Binder design against an Actinomycetota sugar phosphate isomerase

The site on this sugar phosphate isomerase from Actinomycetota posed a mixed chemical problem. A binder had to satisfy the backbone of an exposed strand and cover nearby hydrophobic side chains, while accommodating the arginines and acidic residues around them. All structures and binding outcomes described here were computed predictions, and none was measured experimentally.

Target sequence: MKLGISSFTFPWAIGGIEPDYPVAMSAFELLERAHNLKADVLQIADNLPIGGLAEAELLKLKAQAVSYGISIEIGTRGIKSENIENFLRIAQLLGSPILRVVIDSKGHEPTIPEIVQLLKPFEAKFKEANIKLAIENHDRLTCAEFNEIIDQVGSDWVGICLDTVNSLGAVEAPNTVIPALAPRAINVHLKDFEIVRTNGQMGFTVRGTALGEGRLDVAEVITAVGGTKREITAVIELWTPRQDSYEATVALENEWAEISVTNLRKSIGS

Starting minibinder, 82 residues: SPPGEYVFPIKQLRKKENRDFLKELLLEFNKDGKDEDFFADATPDEVKEFKEMMEEFISNMDDDTKKDFSDFFKKFEAYEKK

Predicted complex (target, then binder):
């Protein structure tokens, strides 16, 4: 199993969450963070837009990653054909073994038949490129629906990017999600969490922690995805809570990233 | 996925379609016995709704599941007596 960081390890430093926050980290700066953390993999996802970069800039990024001994993986949001074509091309240029995708995009929440119709025509292109499509479980669709999509599209070229908490949006908890999706996992987003009483009402609030500091059984996830037997990437994602300032928020995010890398390295090494 | 949190009010969890989800949250919440804060500052209406939810939840449990929740039920009964 390889240790990965992503653009969603540092969502506050990347920016785009608060319109008044002044700094956006570039893909090159994110690669420097991955290098300094001694990560094996950098996954660049949809919160850091690389879809419009010129080929020369993508190749510069690749060359710098190679010089650090870092492999690049990429992710995008949306399954419209133009987006899939563009990001498959970028995956090939960067040497990514996968294209991670979130199905839903702004103004587009396709039905299962529409998802199959959009994805199935890409089978030959992905197989020829030796790239697998990794569908990330996310908010709207259930585990059963993700498995149905993969059954219809083709399990030999499409798998799961298993996110440990995103299916809470479909009212499915990690103990249901992990067993249901892990058999098809080709990529893992490790997002640790705590469960607390909701402020001001009786209910549950699920919120982020640094990886290894919350309730996620990281060793169980590693085992469930076959991480002891496979070179699958485990990517750290952080839901760092907003602090009183941008600087304080990024400082906490950096602290959580250091903690999370340390804890994941121990879990992989054990 | 962007930074965030998920909020599940009791009224949402009481719905029949969310019973399996409620079971998982309660099992996770009960694992270490540190959830005494769950009942802090609860209003009488919240306690009543939670009690009704738990009665419905218990009435649909098998014996093995009831064992898994025994400590949580003891904590809830203790809170009701205050």
């Amino acid at each position: 199993m390889k240790l990965g960081i992503s653009s969603f390890t540092f969502p506050w430093a990347i920016g785009g969450i608060e319109p008044d926050y002044p700094v956006a980290m570039s893909a090159f700066e994110l690669l420097e963070r991955a290098h300094n953390l001694k990560a094996d993999v950098l996954q660049i996802a949809d919160n850091l837009p690389i879809g419009g970069l010129a080929e020369a800039e993508l190749l510069k990024l690749k060359a710098q990653a190679v010089s650090y001994g870092i492999s690049i993986e990429i992710g995008t949001r949306g399954i419209k054909s133009e987006n899939i074509e563009n990001f498959l091309r970028i995956a090939q240029l960067l040497g990514s073994p996968i294209l991670r995708v979130v199905i839903d995009s702004k103004g587009h929440e396709p039905t299962i038949p529409e998802i199959v119709q959009l994805l199935k025509p890409f089978e030959a292109k992905f197989k020829e490129a030796n790239i697998k499509l990794a569908i990330e479980n996310h908010d709207r669709l259930t585990c059963a629906e993700f498995n149905e999509i993969i059954d219809q599209v083709g399990s030999d070229w499409v798998g799961i990017c298993l996110d440990t908490v995103n299916s809470l949006g479909a009212v499915e908890a990690p103990n249901t999600v992990i067993p249901a999706l892990a058999p098809r996992a080709i990529n893992v987003h490790l997002k640790d969490f705590e469960i607390v009483r909701t402020n001001g009402q009786m209910g549950f609030t699920v919120r982020g922690t640094a990886l290894g500091e919350g309730r996620l059984d990281v060793a169980e996830v590693i085992t469930a995805v076959g991480g002891t037997k496979r070179e699958i990437t485990a990517v750290i994602e952080l839901w760092t809570p907003r602090q009183d300032s941008y600087e304080a928020t990024v400082a906490l995010e950096n602290e959580w990233a250091e903690i999370s890398v340390t804890n994941l390295r121990k879990s992989i090494g054990s | 996925s962007p930074p965030g949190e998920y909020v599940f009010p009791i009224k949402q969890l009481r719905k029949k379609e969310n019973r399996d989800f409620l079971k998982e949250l309660l099992l996770e919440f009960n694992k270490d016995g540190k959830d005494e804060d769950f009942f802090a500052d609860a209003t009488p209406d919240e306690v009543k709704e939670f009690k009704e939810m738990m009665e419905e939840f218990i009435s649909n449990m098998d014996d093995d599941t009831k064992k898994d929740f025994s400590d949580f039920f003891k904590k809830f009964e203790a809170y009701e007596k205050k």

In the starting model, a short binder strand paired with the target's Phe204 and Val206, and the binder's second helix lay alongside. Each trial altered the parent, meaning the best design up to that point. Below, residues numbered above 82 belong to the target, and lower numbers belong to the binder unless stated otherwise.

Trial 1. E5R+I10F+E46F changed Glu5, which lay against Thr205 and Arg207; Ile10, against Met202 and Gly203; and Glu46, which formed a salt bridge with Arg197. Predicted affinity was about the same, and the parent stayed. Arg5 kept its neighbours, Phe10 also reached Phe204, and Phe46 rested on Arg197 and Met202. Added nonpolar contact may have offset the lost salt bridge.

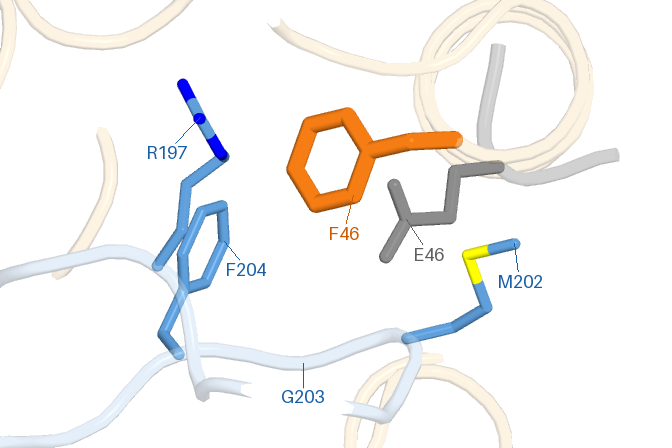
E46F near target Arg197 and Met202, with the old binder laid onto the new pose, the old side chain gray, the new one orange and target residues blue. Throughout, dashed lines are the polar contacts of just the one model drawn; the text goes by what most predictions agree on, which may be fewer bonds.

Trial 2. L25P+D32S+D37Q replaced Leu25, which touched Phe204 from the second helix; Asp32, which paired with Arg215; and loop residue Asp37, which grazed Arg197. The variant was a far poorer predicted binder. It could not be placed reliably, leaving its contacts unknown. Proline probably disrupted the helix, although removing the charge at 32 could also have mattered.

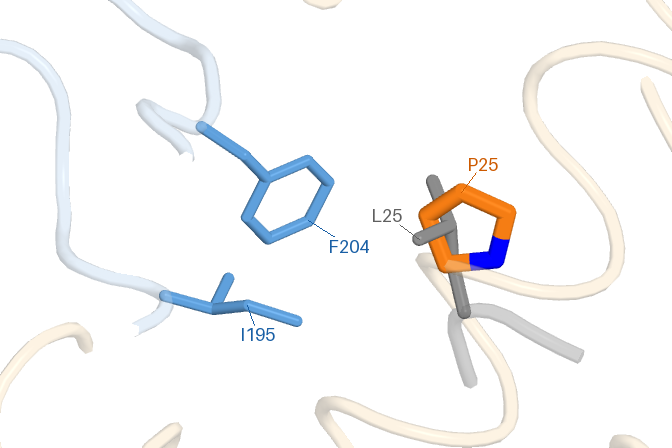
L25P beside target Ile195 and Phe204.

Trial 3. V7T+A42L+F50I altered strand residue Val7, next to Thr198; loop residue Ala42, just within reach of Arg197 and Met202; and Phe50, which met Met202 from the third helix. The combination was predicted to be harmless but was not kept. Thr7 hydrogen-bonded to Thr205, and Leu42 and Ile50 both touched Met202. Phe39 lost that methionine, suggesting that the packing had merely been redistributed.

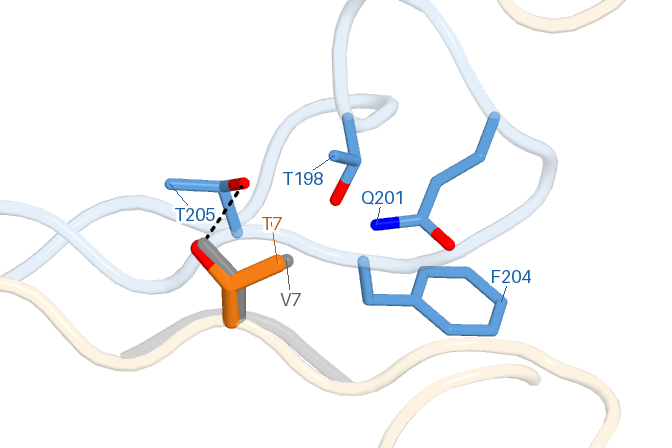
V7T with target Thr198, Gln201, Phe204 and Thr205.

Trial 4. V7A shortened the valine that leaned on Thr198. Predicted affinity hardly moved, and the parent remained. Ala7 only brushed Phe204 and Thr205, so the valine's contact apparently contributed little.

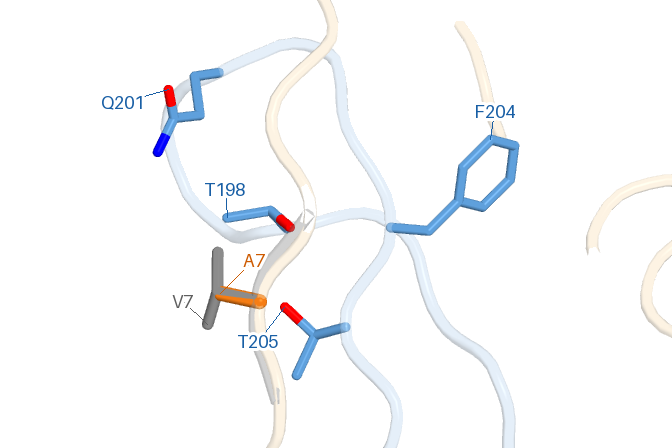
V7A near target Thr198, Phe204 and Thr205.

Trial 5. G4L+A40Q enlarged two loop residues: Gly4, which skimmed Trp239, and Ala40, whose backbone hydrogen-bonded to Arg197. The variant was predicted to bind about as well as the parent and was set aside. Leu4 settled against the target's Trp12 and Trp239, and Gln40 preserved the backbone bond. Ser1 and Pro2 lost hydrogen bonds nearby, perhaps cancelling the benefit of covering the tryptophans.

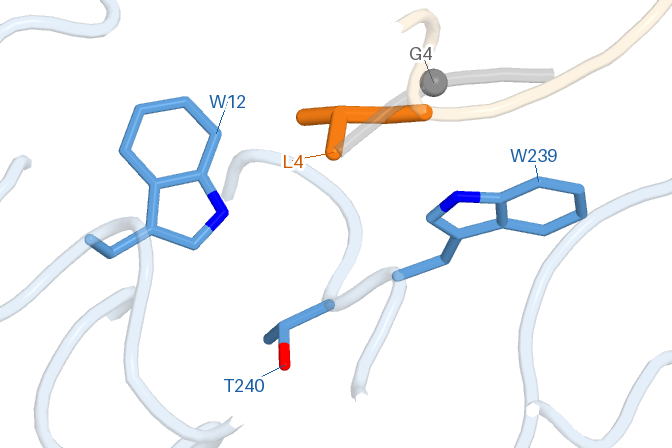
G4L beside target Trp12, Trp239 and Thr240.

Trial 6. V7H put a polar ring in place of the valine beside Thr198. The mutation was predicted to be neutral and was not carried forward. His7 lay against Thr205 and hydrogen-bonded to it. With threonine, alanine and histidine all tolerated, this strand position seemed to ask little of its side chain.

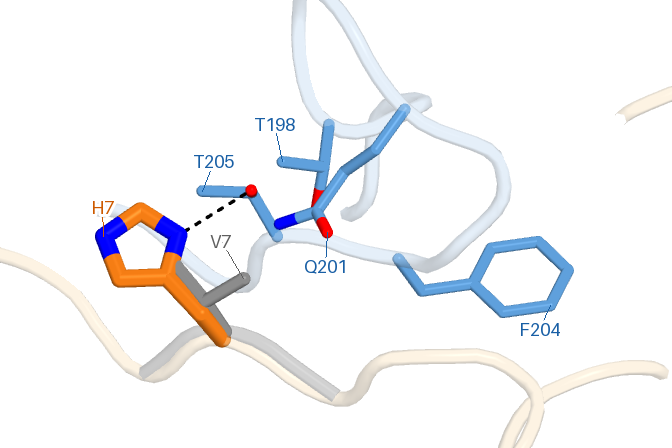
V7H near target Thr198 and Thr205.

Trial 7. L25Y+F50Y introduced tyrosines at Leu25, against Phe204, and Phe50, against Met202. Predicted affinity fell sharply, and no dependable bound arrangement emerged. Tyrosine may have been too bulky at 25, or its hydroxyl unwelcome at 50, but the paired change could not distinguish these possibilities.

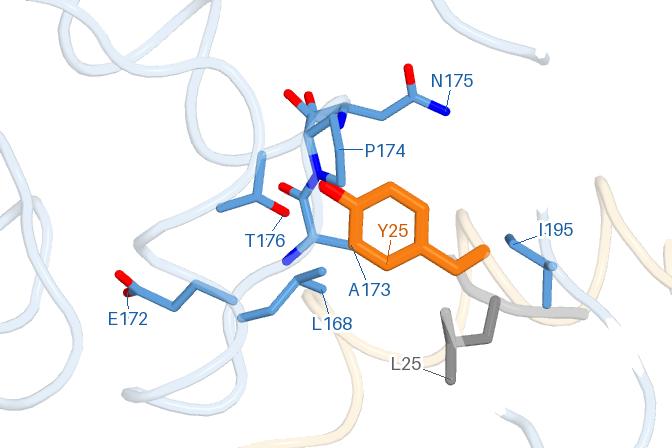
L25Y, with the variant laid onto the earlier design's pose, among target residues including Leu168, Ala173, Pro174 and Ile195.

Trial 8. F21N+L22Q made two residues of the second helix polar. Phe21 had covered Leu168, Val171, Glu172 and Ala173, while Leu22 had scarcely reached Phe204. The variant was predicted to bind worse. Asn21 stayed against Val171 and Glu172 and hydrogen-bonded to the Val171 backbone, whereas Gln22 made no lasting target contact. The new bond probably did not repay the loss of hydrophobic character, at the interface or within the binder.

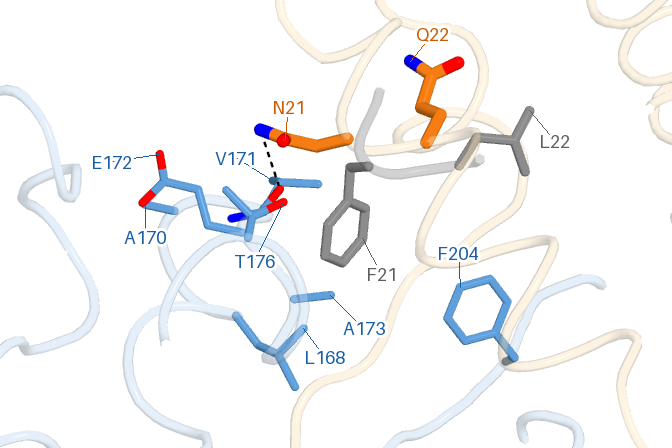
F21N+L22Q with target Leu168, Val171, Glu172, Ala173 and Phe204.

Trial 9. E5F+E24N+L25Y changed Glu5, beside Thr205 and Arg207; Glu24, which touched Ala173 and hydrogen-bonded to Asn175 and Thr176; and Leu25, on Phe204. The set was predicted to be very harmful. The modelled complex was too uncertain to assign contacts. L25Y was shared with trial 7, making crowding at 25 a plausible common cause, though it was never tested alone.

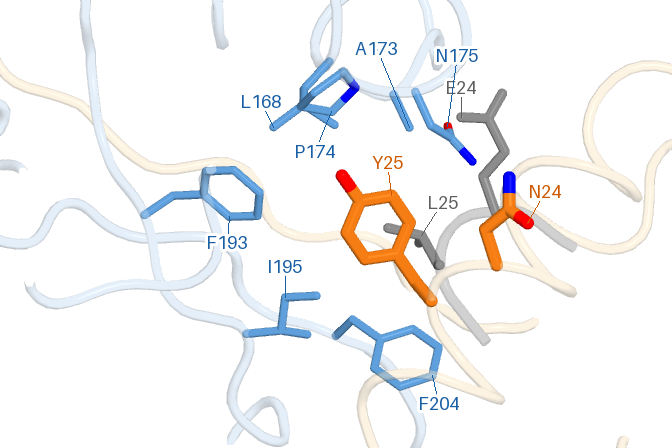
E24N+L25Y near target Ala173, Asn175, Ile195 and Phe204.

Trial 10. F21V placed a small branched side chain where phenylalanine had spanned Leu168 and Val171 through Ala173. Predicted affinity rose, and this variant became the parent. Val21 gave up Leu168 but kept the other neighbours, and Leu25 now reached Ile195. A compact hydrophobic residue may have let the helix sit more comfortably against this target loop, although the contacts alone did not establish why.

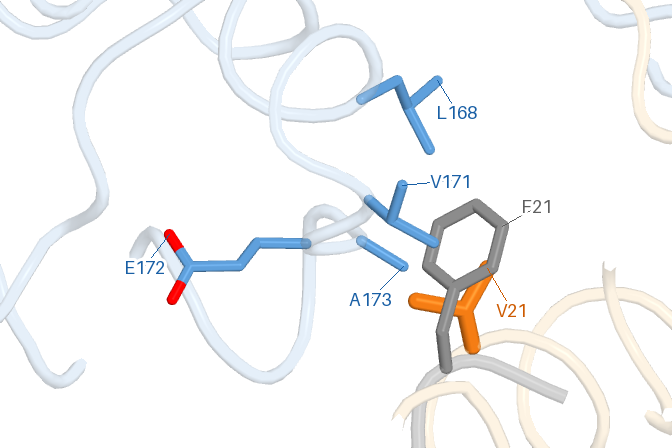
F21V with target Leu168, Val171, Glu172 and Ala173.

Trial 11. E24F+F29Y+Y79A replaced Glu24, which lay along Ala173, Pro174 and Asn175 and bonded to the Asn175 backbone; Phe29, on Ile195, Val196 and Phe204; and Tyr79, in the fourth helix with no regular target contact. The result was a better predicted binder, and all three mutations joined F21V in the parent. Phe24 lost the hydrogen bond but extended to Phe193, Tyr29 kept the same neighbours, and Ala79 stayed off the interface. Aromatic packing against Pro174 and Phe193 was a likely contributor, but no mutation was isolated.

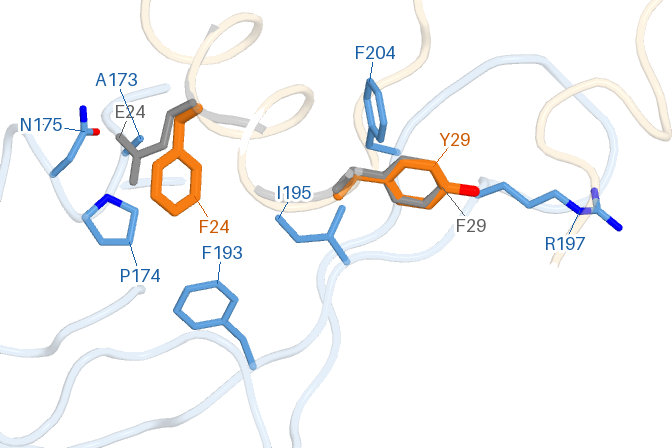
E24F+F29Y beside target Pro174, Phe193, Ile195 and Phe204.

Trial 12. Y6S+V21L+F38N altered Tyr6, which hydrogen-bonded to Asp139 and the Asn166 backbone while nestled among Val165, Leu168, Gly169 and Trp239. Val21 had touched Val171 and Glu172, and Phe38 had covered Arg197 and Met202 through Phe204. The variant was predicted to bind far worse. Ser6 retained only its backbone pairing with Val206, Asn38 touched only Arg197, and Leu21 met Val171 and Ala173. Removing two well-surrounded aromatic rings was the likeliest cause, with each one's share unknown.

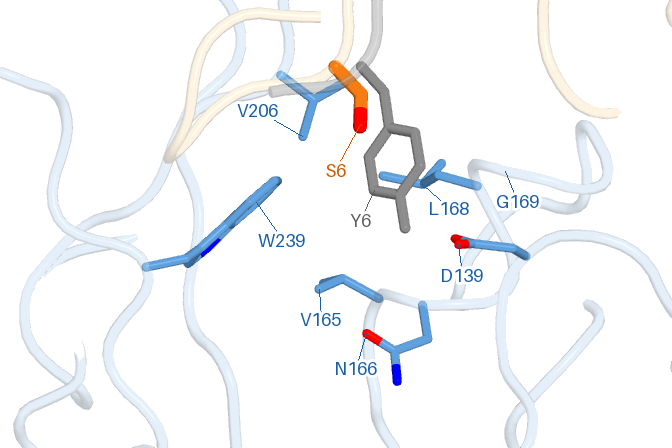
Y6S among target Asp139, Asn166, Leu168, Val206 and Trp239.

Trial 13. P3Y+D41S+F50W changed Pro3, which sat against the target's Pro11, Trp12, Ile17 and Trp239; Asp41, which paired with Arg197 and bonded to the Gly200 backbone; and Phe50, on Met202. Predicted affinity fell. Tyr3 only grazed Trp239 and Ser41 hardly reached Arg197, while Trp50 still met Met202. The lost polar contacts at 41 or the extra bulk at 50 or 3 could have been responsible.

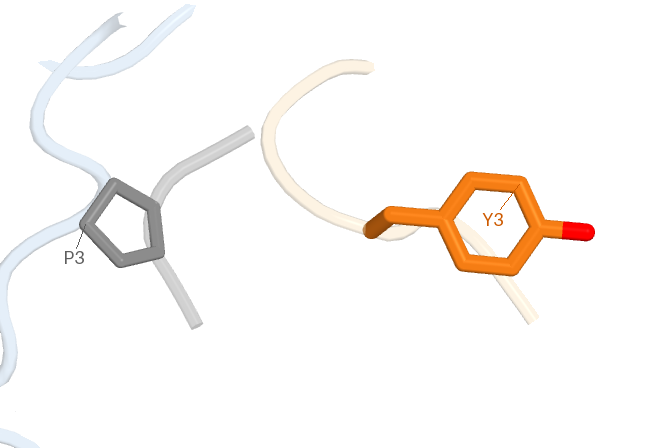
P3Y, with the old binder laid onto the new pose and no target residue close enough to draw.

Trial 14. P3R exchanged the same proline, lodged by the target's Trp12 and Trp239, for a long charged residue. The mutation was predicted to be harmless, and the parent stayed. Arg3 found no stable partner on the target. The proline's contacts therefore appeared dispensable, shifting suspicion for trial 13 toward D41S or F50W.

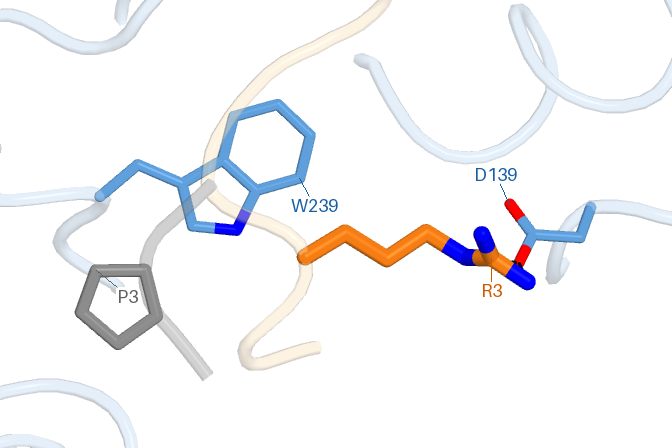
P3R near target Asp139 and Trp239, with the old binder laid onto the new pose.

Trial 15. E5R+I10E+E36Q replaced Glu5, on Thr205 and Arg207; Ile10, which covered Met202 through Phe204 and paired its backbone with Met202; and Glu36, which bonded to the Arg197 backbone. This was a much poorer predicted binder. Arg5 kept its neighbours, but Glu10 lost the backbone bond and touched only Met202, and Gln36 came away from the target. Since E5R had been tolerated in trial 1, a charge against the hydrophobic surface facing position 10 was the leading suspect, with E36Q not excluded.

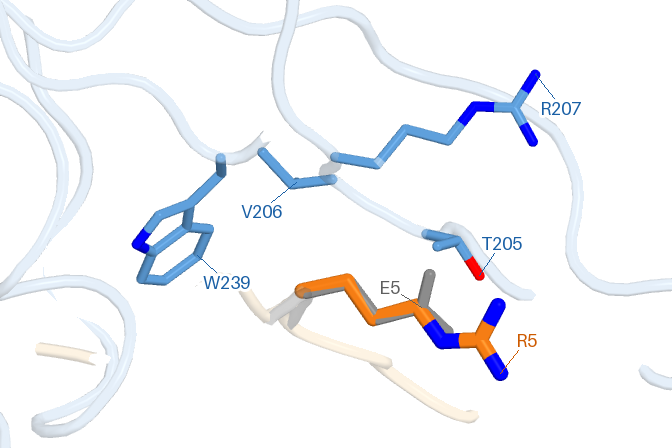
E5R with target Thr205, Val206, Arg207 and Trp239.

Trial 16. F8L+E28R+D37E changed strand residue Phe8, against Leu168 and Val206; Glu28, which touched Ile195 and formed a salt bridge with Arg215; and Asp37, whose backbone bonded to Arg197. Together they were predicted to be harmful. Leu8 kept only the backbone pairing with Phe204, and Glu37 made marginal contact with Arg197. Arg28 still touched Ile195 and hydrogen-bonded with Arg215, but the salt bridge was gone, as was that between Lys34 and Glu194. Poorer charge matching may have explained the decline.

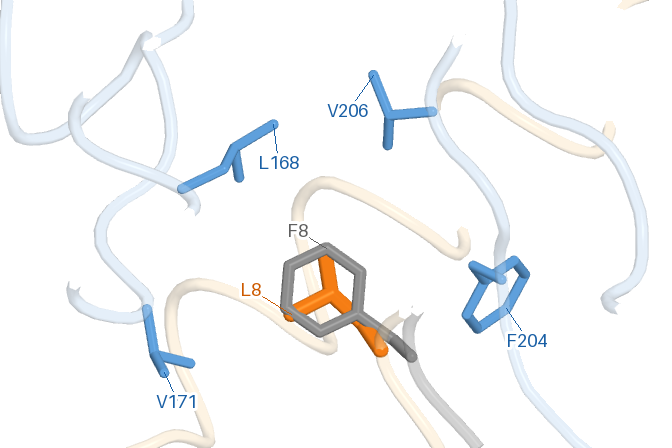
F8L beside target Leu168, Val171, Phe204 and Val206.

Trial 17. F8L+F57M again replaced the ring lying on Leu168 and Val206, this time along with Phe57, a third-helix residue without a consistent target contact. The variant was predicted to bind better, and both mutations were kept. Leu8 again held only its backbone bond to Phe204, while Val21 gained Ala173 and Asp41 gained Gln201. These contacts did not readily explain the improvement, which might have come from repacking within the binder. The result also suggested that E28R or D37E lay behind the decline in trial 16.

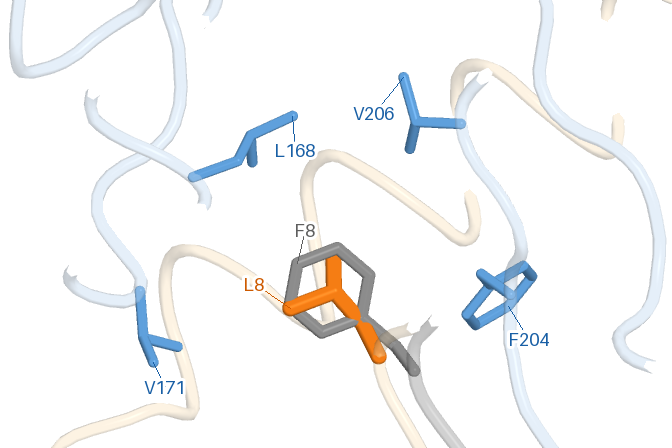
F8L with target Leu168, Val171, Phe204 and Val206.

The best design came from trial 17 and carried F8L+F21V+E24F+F29Y+F57M+Y79A. It was a far better predicted binder than the starting design, and its interface was modelled with confidence.

Final sequence: SPPGEYVLPIKQLRKKENRDVLKFLLLEYNKDGKDEDFFADATPDEVKEFKEMMEEMISNMDDDTKKDFSDFFKKFEAAEKK

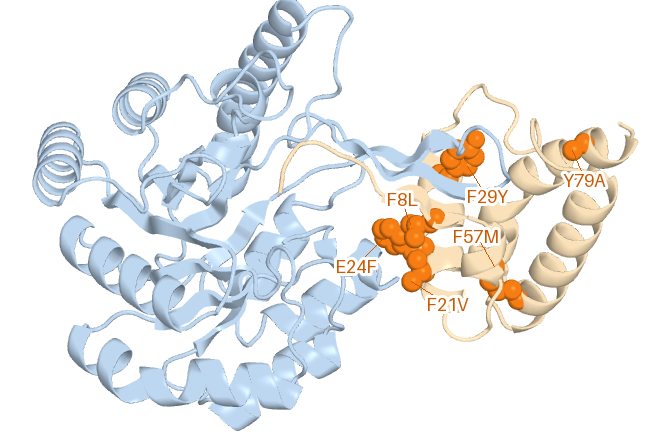
The whole final complex, with the target pale blue, the binder pale orange and side chains that differ from the start shown as orange spheres.

The predictions favored a binder that paired its backbone at positions 6, 8 and 10 with the target's Val206, Phe204 and Met202, then surrounded that pairing with nonpolar side chains. Tyr6 supplied both a ring for Leu168 and Trp239 and a hydroxyl for Asp139. Hydrophobic residues at 10, 25, 38 and 50 and an aromatic ring at 29 enclosed the Ile195, Met202 and Phe204 patch. Valine was preferred to phenylalanine at 21, the only gain traced to a single mutation. Phenylalanine at 24 and leucine at 8 were favored only as parts of combinations.

Around the rim, the favored designs kept acidic residues at 28 and 32 for Arg215 and at 41 for Arg197, while positions 3 and 7 tolerated substitution. The predictions argued against proline or tyrosine at 25, a charge at 10, small polar residues at 6 and 38, polar residues at 21 and 22, and a positive charge at 28. They also cast doubt on rings larger than phenylalanine at 50. Each of these cautions was inferred from variants with several mutations.